# Shaping a minibinder against an Lrp/AsnC ligand-binding domain

The starting design is an 83-residue minibinder that lays a strand and a helix against its target, an Lrp/AsnC ligand binding domain-containing protein from Micrococcaceae.

Target: MTRLENEVLDNPDRRIPPAALGYGLLSFIELHVDQRYLEEITAKLATIPEVLEAHGLTGNADILVRVAAKDAEQLFRVHGQLLHIDGVNRADSALSMAQLVPYRTTALLRHSLQTSSQ

Starting design: SVEFLREIAKENGYKIEVIPDPETGFPAYIHVEGDGWSIELRARGNYYSLKLRAEDLDPDDIPTMKIFVEHFKILRELEKAAQ

Co-folded model of the target and the binder:
């Protein structure tokens, strides 16, 4: 438990919701990219503070980016920043209308502990 | 008003489509198309959805794009008050 607690339960990035920082709009942005630029795009994404996370996809879009913004104007400006990254050809976003199930791992942890105790 | 949104789109050379709610007459859907980008605003019960598609986004368009979002939100609140 100590090792698991230190590795998963003490990550402050998982404890602070963006709304607590004044970032009340959450959006998912799908990037269509030139795969030859993937390393450069990844490095640039990591420099943008509004980018909460990004995932490489095997589906219709190449990268899914989660963005927090204070308002629609900031969201549009972040969108423009993403488009200026070399190799990004298109960015499509959808605003999160509501957080139906919050990010959480406690249910998974409880489930894992139940199956391990058998 | 809807006419305000149509005037703003015309002044900037954007294309706009508005589909009213047949029961209330208030906009249920707005689509705005600029140069290299489009916005879709759609009523979703007590809230709304916003989608942006862009292959190019001139920063000079952003203040106007914000007006469409803000005005749609105002129209949504007026519709709620009228019901």
């Amino acid at each position: 438990m100590t090792r698991l607690e230190n590795e998963v339960l003490d990550n402050p990035d998982r404890r602070i919701p963006p709304a607590a920082l004044g970032y009340g709009l959450l959006s998912f942005i799908e990037l269509h990219v030139d795969q030859r630029y993937l390393e450069e795009i990844t490095a640039k994404l990591a420099t943008i503070p509004e980018v909460l996370e990004a995932h490489g996809l095997t589906g219709n879009a190449d990268i899914l980016v989660r963005v927090a913004a204070k308002d629609a104007e900031q969201l549009f400006r972040v969108h423009g920043q993403l488009l200026h990254i070399d190799g990004v050809n298109r960015a499509d976003s959808a605003l999160s209308m509501a957080q139906l199930v919050p990010y959480r791992t406690t249910a998974l942890l409880r489930h894992s502990l139940q199956t391990s105790s058998q | 008003s809807v006419e305000f949104l149509r005037e703003i789109a015309k002044e900037n050379g954007y294309k706009i489509e508005v589909i009213p709610d047949p029961e209330t007459g208030f906009p249920a859907y707005i689509h705005v198309e600029g140069d290299g980008w489009s916005i879709e605003l759609r009523a979703r019960g007590n809230y709304y959805s916003l989608k942006l598609r862009a292959e190019d986004l001139d920063p000079d368009d952003i203040p106007t794009m914000k007006i469409f979002v803000e005005h749609f939100k105002i129209l949504r609140e007026l519709e709620k008050a009228a019901q």

The binder's fourth strand pairs with target Ala91, Ser93 and Leu95 through backbone hydrogen bonds. Its second helix rests on the target helix carrying Glu73 and Phe76. All structures here are computed, and each outcome comes from comparing modelled interfaces, with nothing measured.

## The paired strand and its surroundings

What happens with phenylalanine in place of Tyr48, glutamate in place of Ser49 and proline in place of Ala54? The original binder residues meet target Leu95, Met97 and Ala91, respectively.

Prediction: The variant is predicted to bind far worse and has no reliable placement. Proline lacks an amide hydrogen and may disrupt strand pairing, though its effect is not isolated.

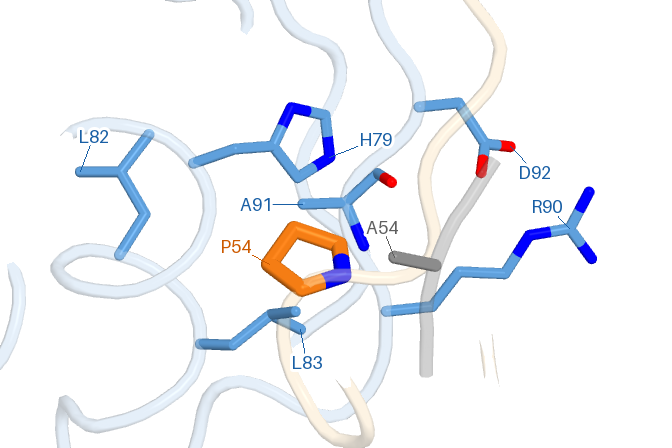
Proline (orange) in place of Ala54 (gray), overlaid on the earlier pose, near target His79, Arg90 and Ala91 (blue). These views use one predicted model apiece and draw its polar contacts as dashes; some don't hold up in repeat predictions, and the text doesn't count them.

How does the binder fare with tyrosine in place of both Leu50 and Leu52, and asparagine in place of Glu55? Both leucines touch target Phe76, and the glutamate touches Arg90.

Prediction: Predicted affinity falls sharply, and the binding position becomes uncertain. Two bulky rings may crowd the interface.

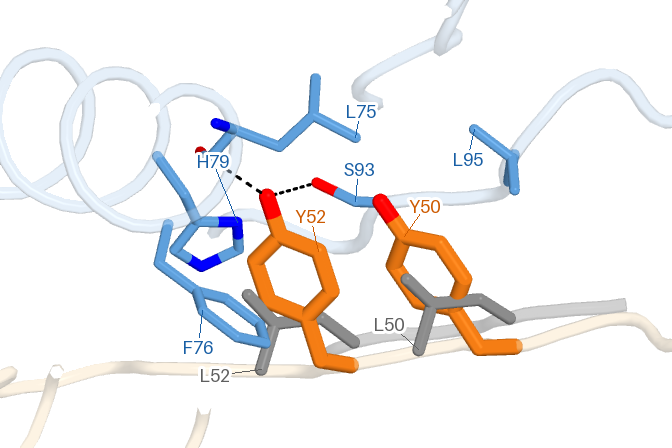
Tyrosines in place of Leu50 and Leu52, near target Phe76, His79 and Leu95.

What about leucine in place of Ile62, which lies against target Glu73, Phe76 and Arg77?

Prediction: Predicted binding is reduced. Leucine makes no lasting target contact, suggesting that isoleucine's branching fits this spot better.

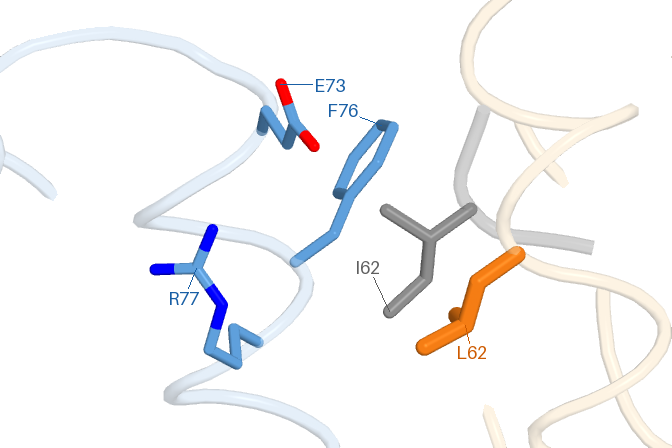
Leucine in place of Ile62, with target Glu73, Phe76 and Arg77.

What follows from phenylalanine in place of both Leu52 and Ala54, with leucine in place of Arg53? Leu52 touches target Phe76 and His79, Arg53 sits near target Arg90, and Ala54 pairs with target Ala91.

Prediction: The calculation strongly disfavors this variant. Both rings reach the target helix, but binder Leu50 loses target Phe76. The added bulk may distort the fit despite making new contacts.

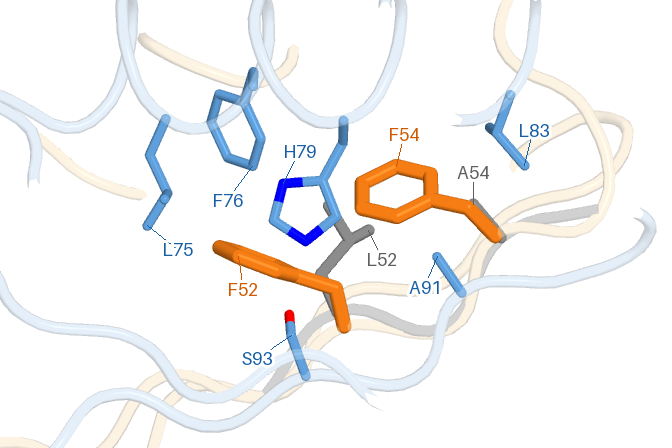
Phenylalanines in place of Leu52 and Ala54, near target Phe76, His79 and Leu83.

What does threonine in place of Leu52 do, where leucine meets target Phe76 and His79?

Prediction: Predicted binding is improved, and this becomes the running best. Threonine keeps target His79 and the strand pairing but leaves Phe76, which binder Ile39 now touches. A smaller side chain may let its neighbors settle.

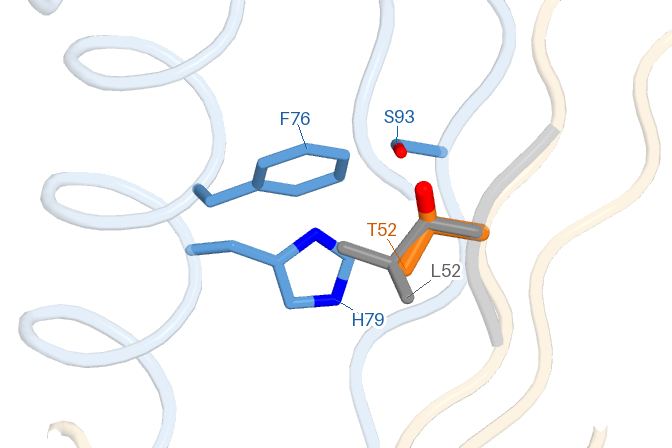
Threonine in place of Leu52, near target Phe76, His79 and Ser93.

## The helix face and adjoining loop

What comes of tryptophan in place of Tyr47, arginine in place of Tyr48 and glutamate in place of Lys66? The tyrosines touch target Met97 and Leu95, and the lysine forms a salt bridge with target Glu73.

Prediction: The combination is predicted to be damaging. Tryptophan and arginine both touch target Met97, while Glu66 sits near target Asp71 and Glu73. Trading a salt bridge for repulsion probably contributes.

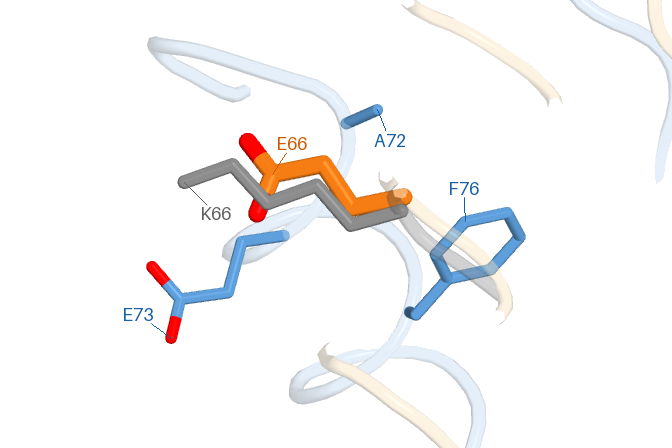
Glutamate in place of Lys66, near target Ala72, Glu73 and Phe76.

How about phenylalanine in place of Tyr48, asparagine in place of Asp56 and lysine in place of Met65? On the target, the tyrosine touches Leu95, the aspartate grazes Leu83 and the methionine meets Phe76.

Prediction: Predicted affinity rises, and all three replacements join the running best. The binder shifts, with Lys65 lying against target Glu73 and Phe76, and Thr52 hydrogen bonding to target His79 and Ser93. Phe48 and Asn56 only brush the target. Lysine's long, positively tipped chain may suit its aromatic and acidic neighbors, but the credit cannot be divided.

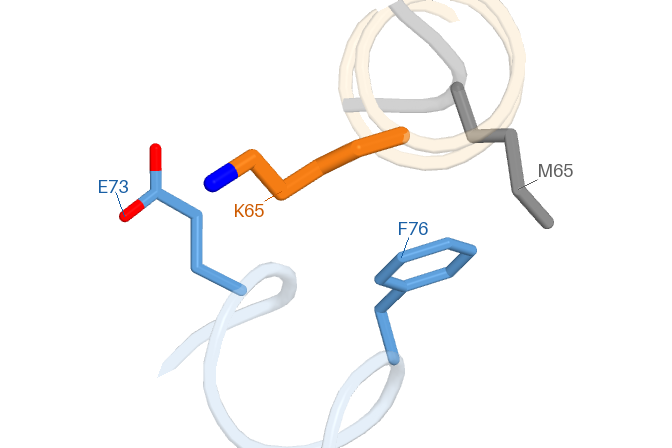
Lysine in place of Met65, beside target Glu73 and Phe76.

What is the effect of lysine in place of Phe68, whose ring contacts target Leu75, Phe76 and His79?

Prediction: Predicted binding is greatly reduced, and no dependable arrangement emerges. Putting a charge in this largely nonpolar patch is probably costly.

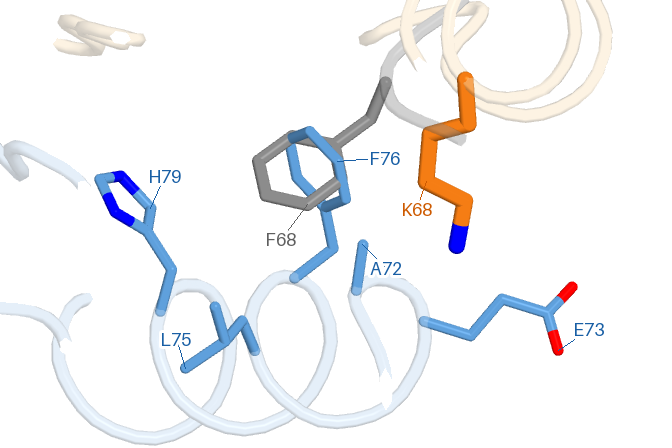
Lysine in place of Phe68, with target Leu75, Phe76 and His79.

What happens with glutamine in place of both Leu57 and Lys65, and alanine in place of Asp61? All three meet target Phe76, the aspartate only faintly; the leucine also touches target His79, and the lysine Glu73.

Prediction: The variant is predicted to bind far worse. Gln57 and Ala61 hold no steady contact, and Gln65 keeps only target Phe76. Weakened loop packing is a plausible cause.

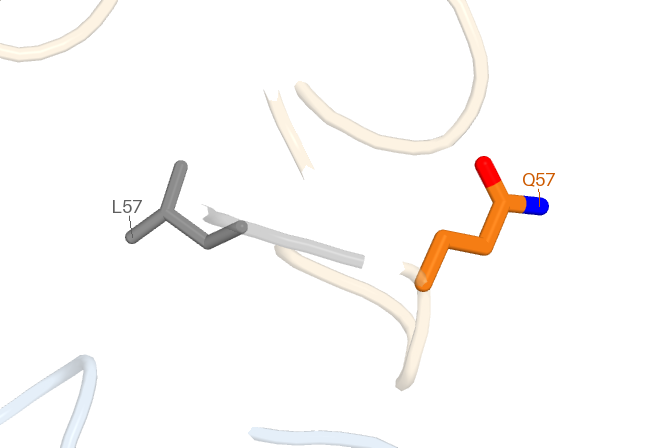
Glutamine in place of Leu57, with the earlier binder overlaid on the new pose and no target residue near enough to draw.

## Where strand, loop and helix meet

What does leucine in place of Thr52 do, now that threonine hydrogen bonds to target His79 and Ser93?

Prediction: Predicted binding is essentially unchanged, so threonine stays. Leucine rests against target Phe76 and His79, perhaps offsetting the lost side-chain bonds. The earlier preference for threonine seems to depend on context.

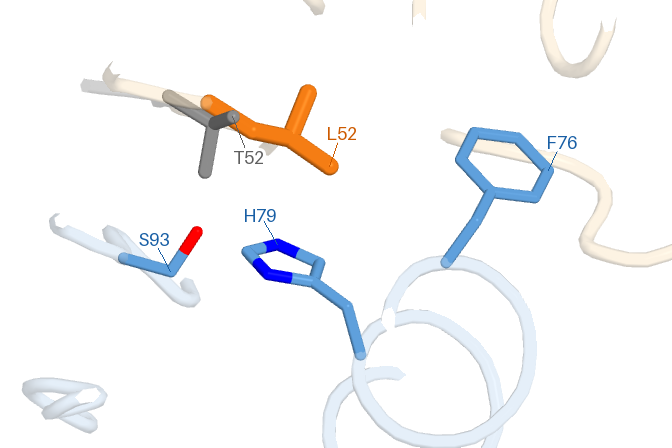
Leucine in place of Thr52, near target Phe76, His79 and Ser93.

What about valine in place of Leu50, tyrosine in place of Glu55 and arginine in place of Lys65? On the target, the leucine touches Leu95, the glutamate Arg90, and the lysine Glu73 and Phe76.

Prediction: The set is predicted to be tolerated, without displacing the running best. Of those contacts only Glu73 is lost, which may explain the similar result.

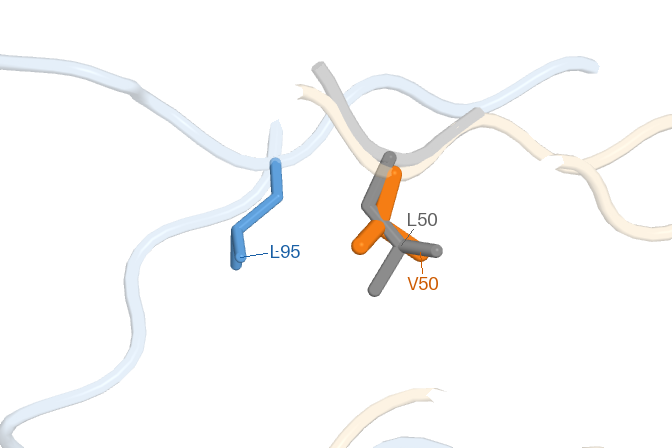
Valine in place of Leu50, beside target Leu95.

How does the binder respond to glutamine in place of Glu55 and arginine in place of both Leu57 and Lys65? The glutamate meets target Arg90, while the other two flank target Phe76.

Prediction: Predicted affinity falls. Arg57 hydrogen bonds to target His79, but binder Phe68 loses its contact with that histidine. Since Arg65 appeared in a tolerated variant, the loop replacements are likelier causes.

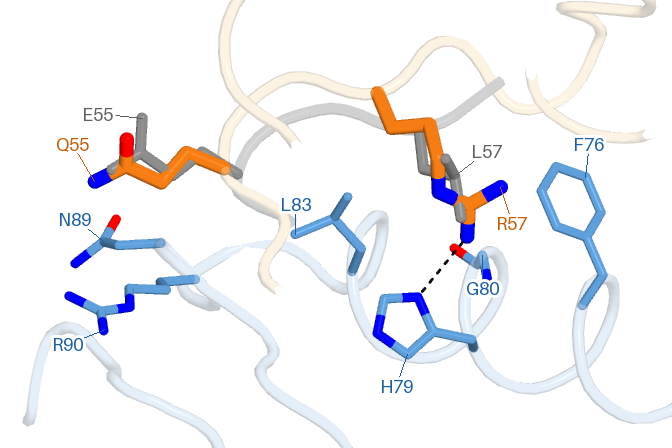
Arginine in place of Leu57 and glutamine in place of Glu55, near target Phe76, His79 and Arg90.

What follows from valine in place of Ala54, arginine in place of Lys65 and leucine in place of Phe68? The alanine pairs with target Ala91, and the others lie on the target helix around Phe76.

Prediction: This is predicted to be severely damaging. Val54 reaches target Leu83, but Leu68 loses target Leu75 and His79. The missing ring, crowding by valine, or both may be responsible.

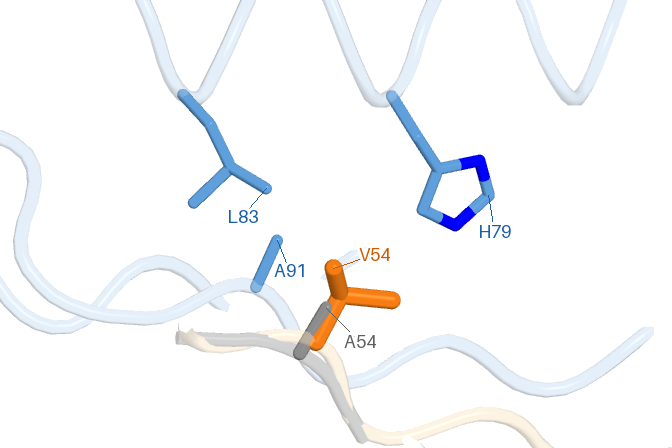
Valine in place of Ala54, near target His79, Leu83 and Ala91.

What of histidine in place of Asp61, isoleucine in place of Phe68 and methionine in place of binder Leu75? On the target, the aspartate skims Phe76, the ring spans Leu75, Phe76 and His79, and the leucine touches Met97.

Prediction: The variant is disfavored by the calculation. His61 finds no steady partner, Met75 moves to target Leu95, and Ile68 keeps only target Phe76. Again, a smaller side chain seems unable to cover the ring's patch.

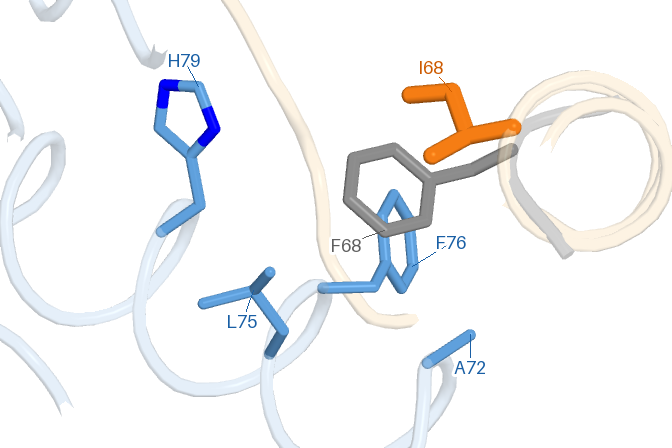
Isoleucine in place of Phe68, with target Leu75, Phe76 and His79.

What results from leucine in place of Thr52, lysine in place of Arg53 and serine in place of Ala54? On the target, the threonine bonds to His79 and Ser93, the arginine touches Asp92 and the like-charged Arg90, and the alanine pairs with Ala91.

Prediction: The set is predicted to be advantageous and becomes the running best. Ser54 adds hydrogen bonds to target His79 and the Ala91 backbone, while Lys53 keeps target Asp92 and clears Arg90. Leu52 alone made little difference, so the new bonds or eased repulsion probably help.

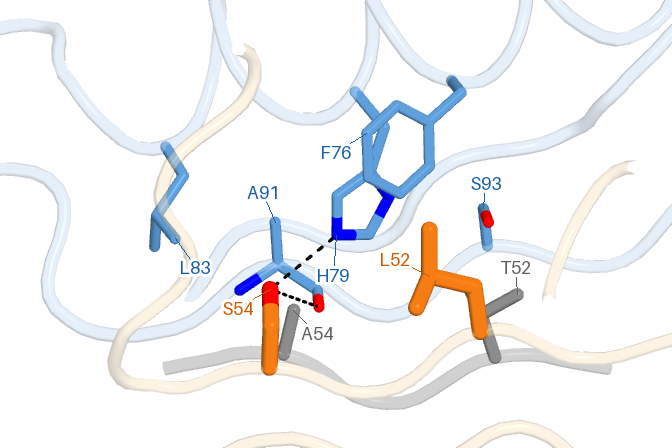
Leucine in place of Thr52 and serine in place of Ala54, near target Phe76, His79 and Ala91.

## The flanks of the interface

What happens with alanine in place of Ser54, phenylalanine in place of Leu57 and tyrosine in place of Phe72? On the target, the serine bonds to His79 and Ala91, the leucine touches Phe76, and the original ring meets Leu25, Ala72 and Leu95.

Prediction: The variant is predicted to bind worse. Phe57 touches more of the target helix and Tyr72 keeps the same partners, but serine's side-chain bonds disappear, a loss that may outweigh the extra packing.

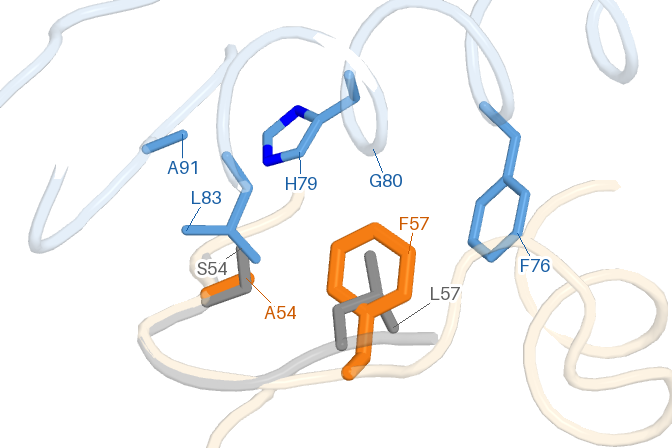
Alanine in place of Ser54 and phenylalanine in place of Leu57, near target His79, Leu83 and Ala91.

What does tyrosine in place of binder Glu79 do, where glutamate touches target Met97?

Prediction: Predicted binding is about the same, and glutamate stays. Tyrosine meets the same methionine and apparently adds little.

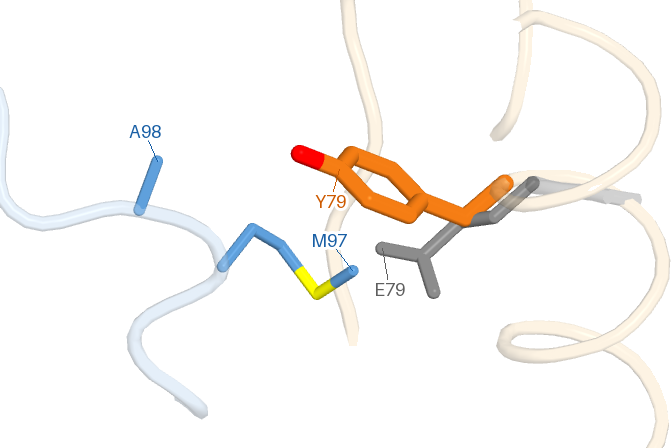
Tyrosine in place of Glu79, near target Met97 and Ala98.

## The whole interface

The best design overall is predicted to bind far better than the start, with a confidently modelled interface. It carries Phe48, Lys53, Ser54, Asn56 and Lys65, with leucine restored at position 52.

Final design: SVEFLREIAKENGYKIEVIPDPETGFPAYIHVEGDGWSIELRARGNYFSLKLKSENLDPDDIPTKKIFVEHFKILRELEKAAQ

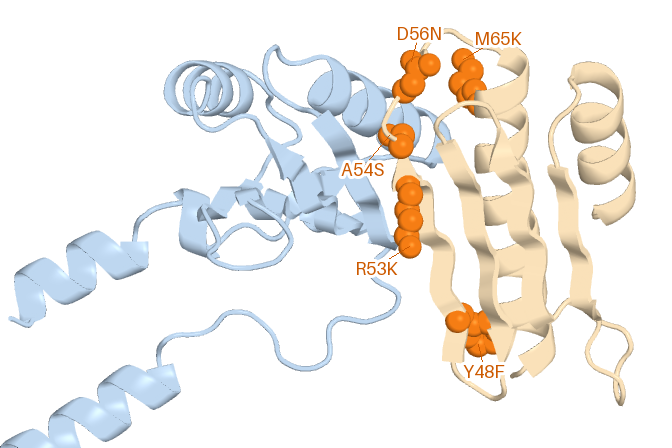
The final complex, with the target pale blue, the binder pale orange and side chains that differ from the start as orange spheres.

The predictions favor a binder strand whose positions 50, 52 and 54 pair with target Leu95, Ser93 and Ala91. Leucine or valine suits 50, leucine or threonine suits 52, and a small hydrogen-bonding serine appears to suit 54. They also favor nonpolar packing around the target helix, with binder Leu57, Ile62, Phe72 and especially Phe68 retained, and a long, positive side chain at 65.

The calculation disfavors lysine at binder position 68 and leucine at 62. Proline or aromatic rings at the pairing positions, glutamine or arginine at 57, smaller aliphatic residues at 68 and negative charge near target Glu73 also look best avoided, though that evidence comes from combined replacements.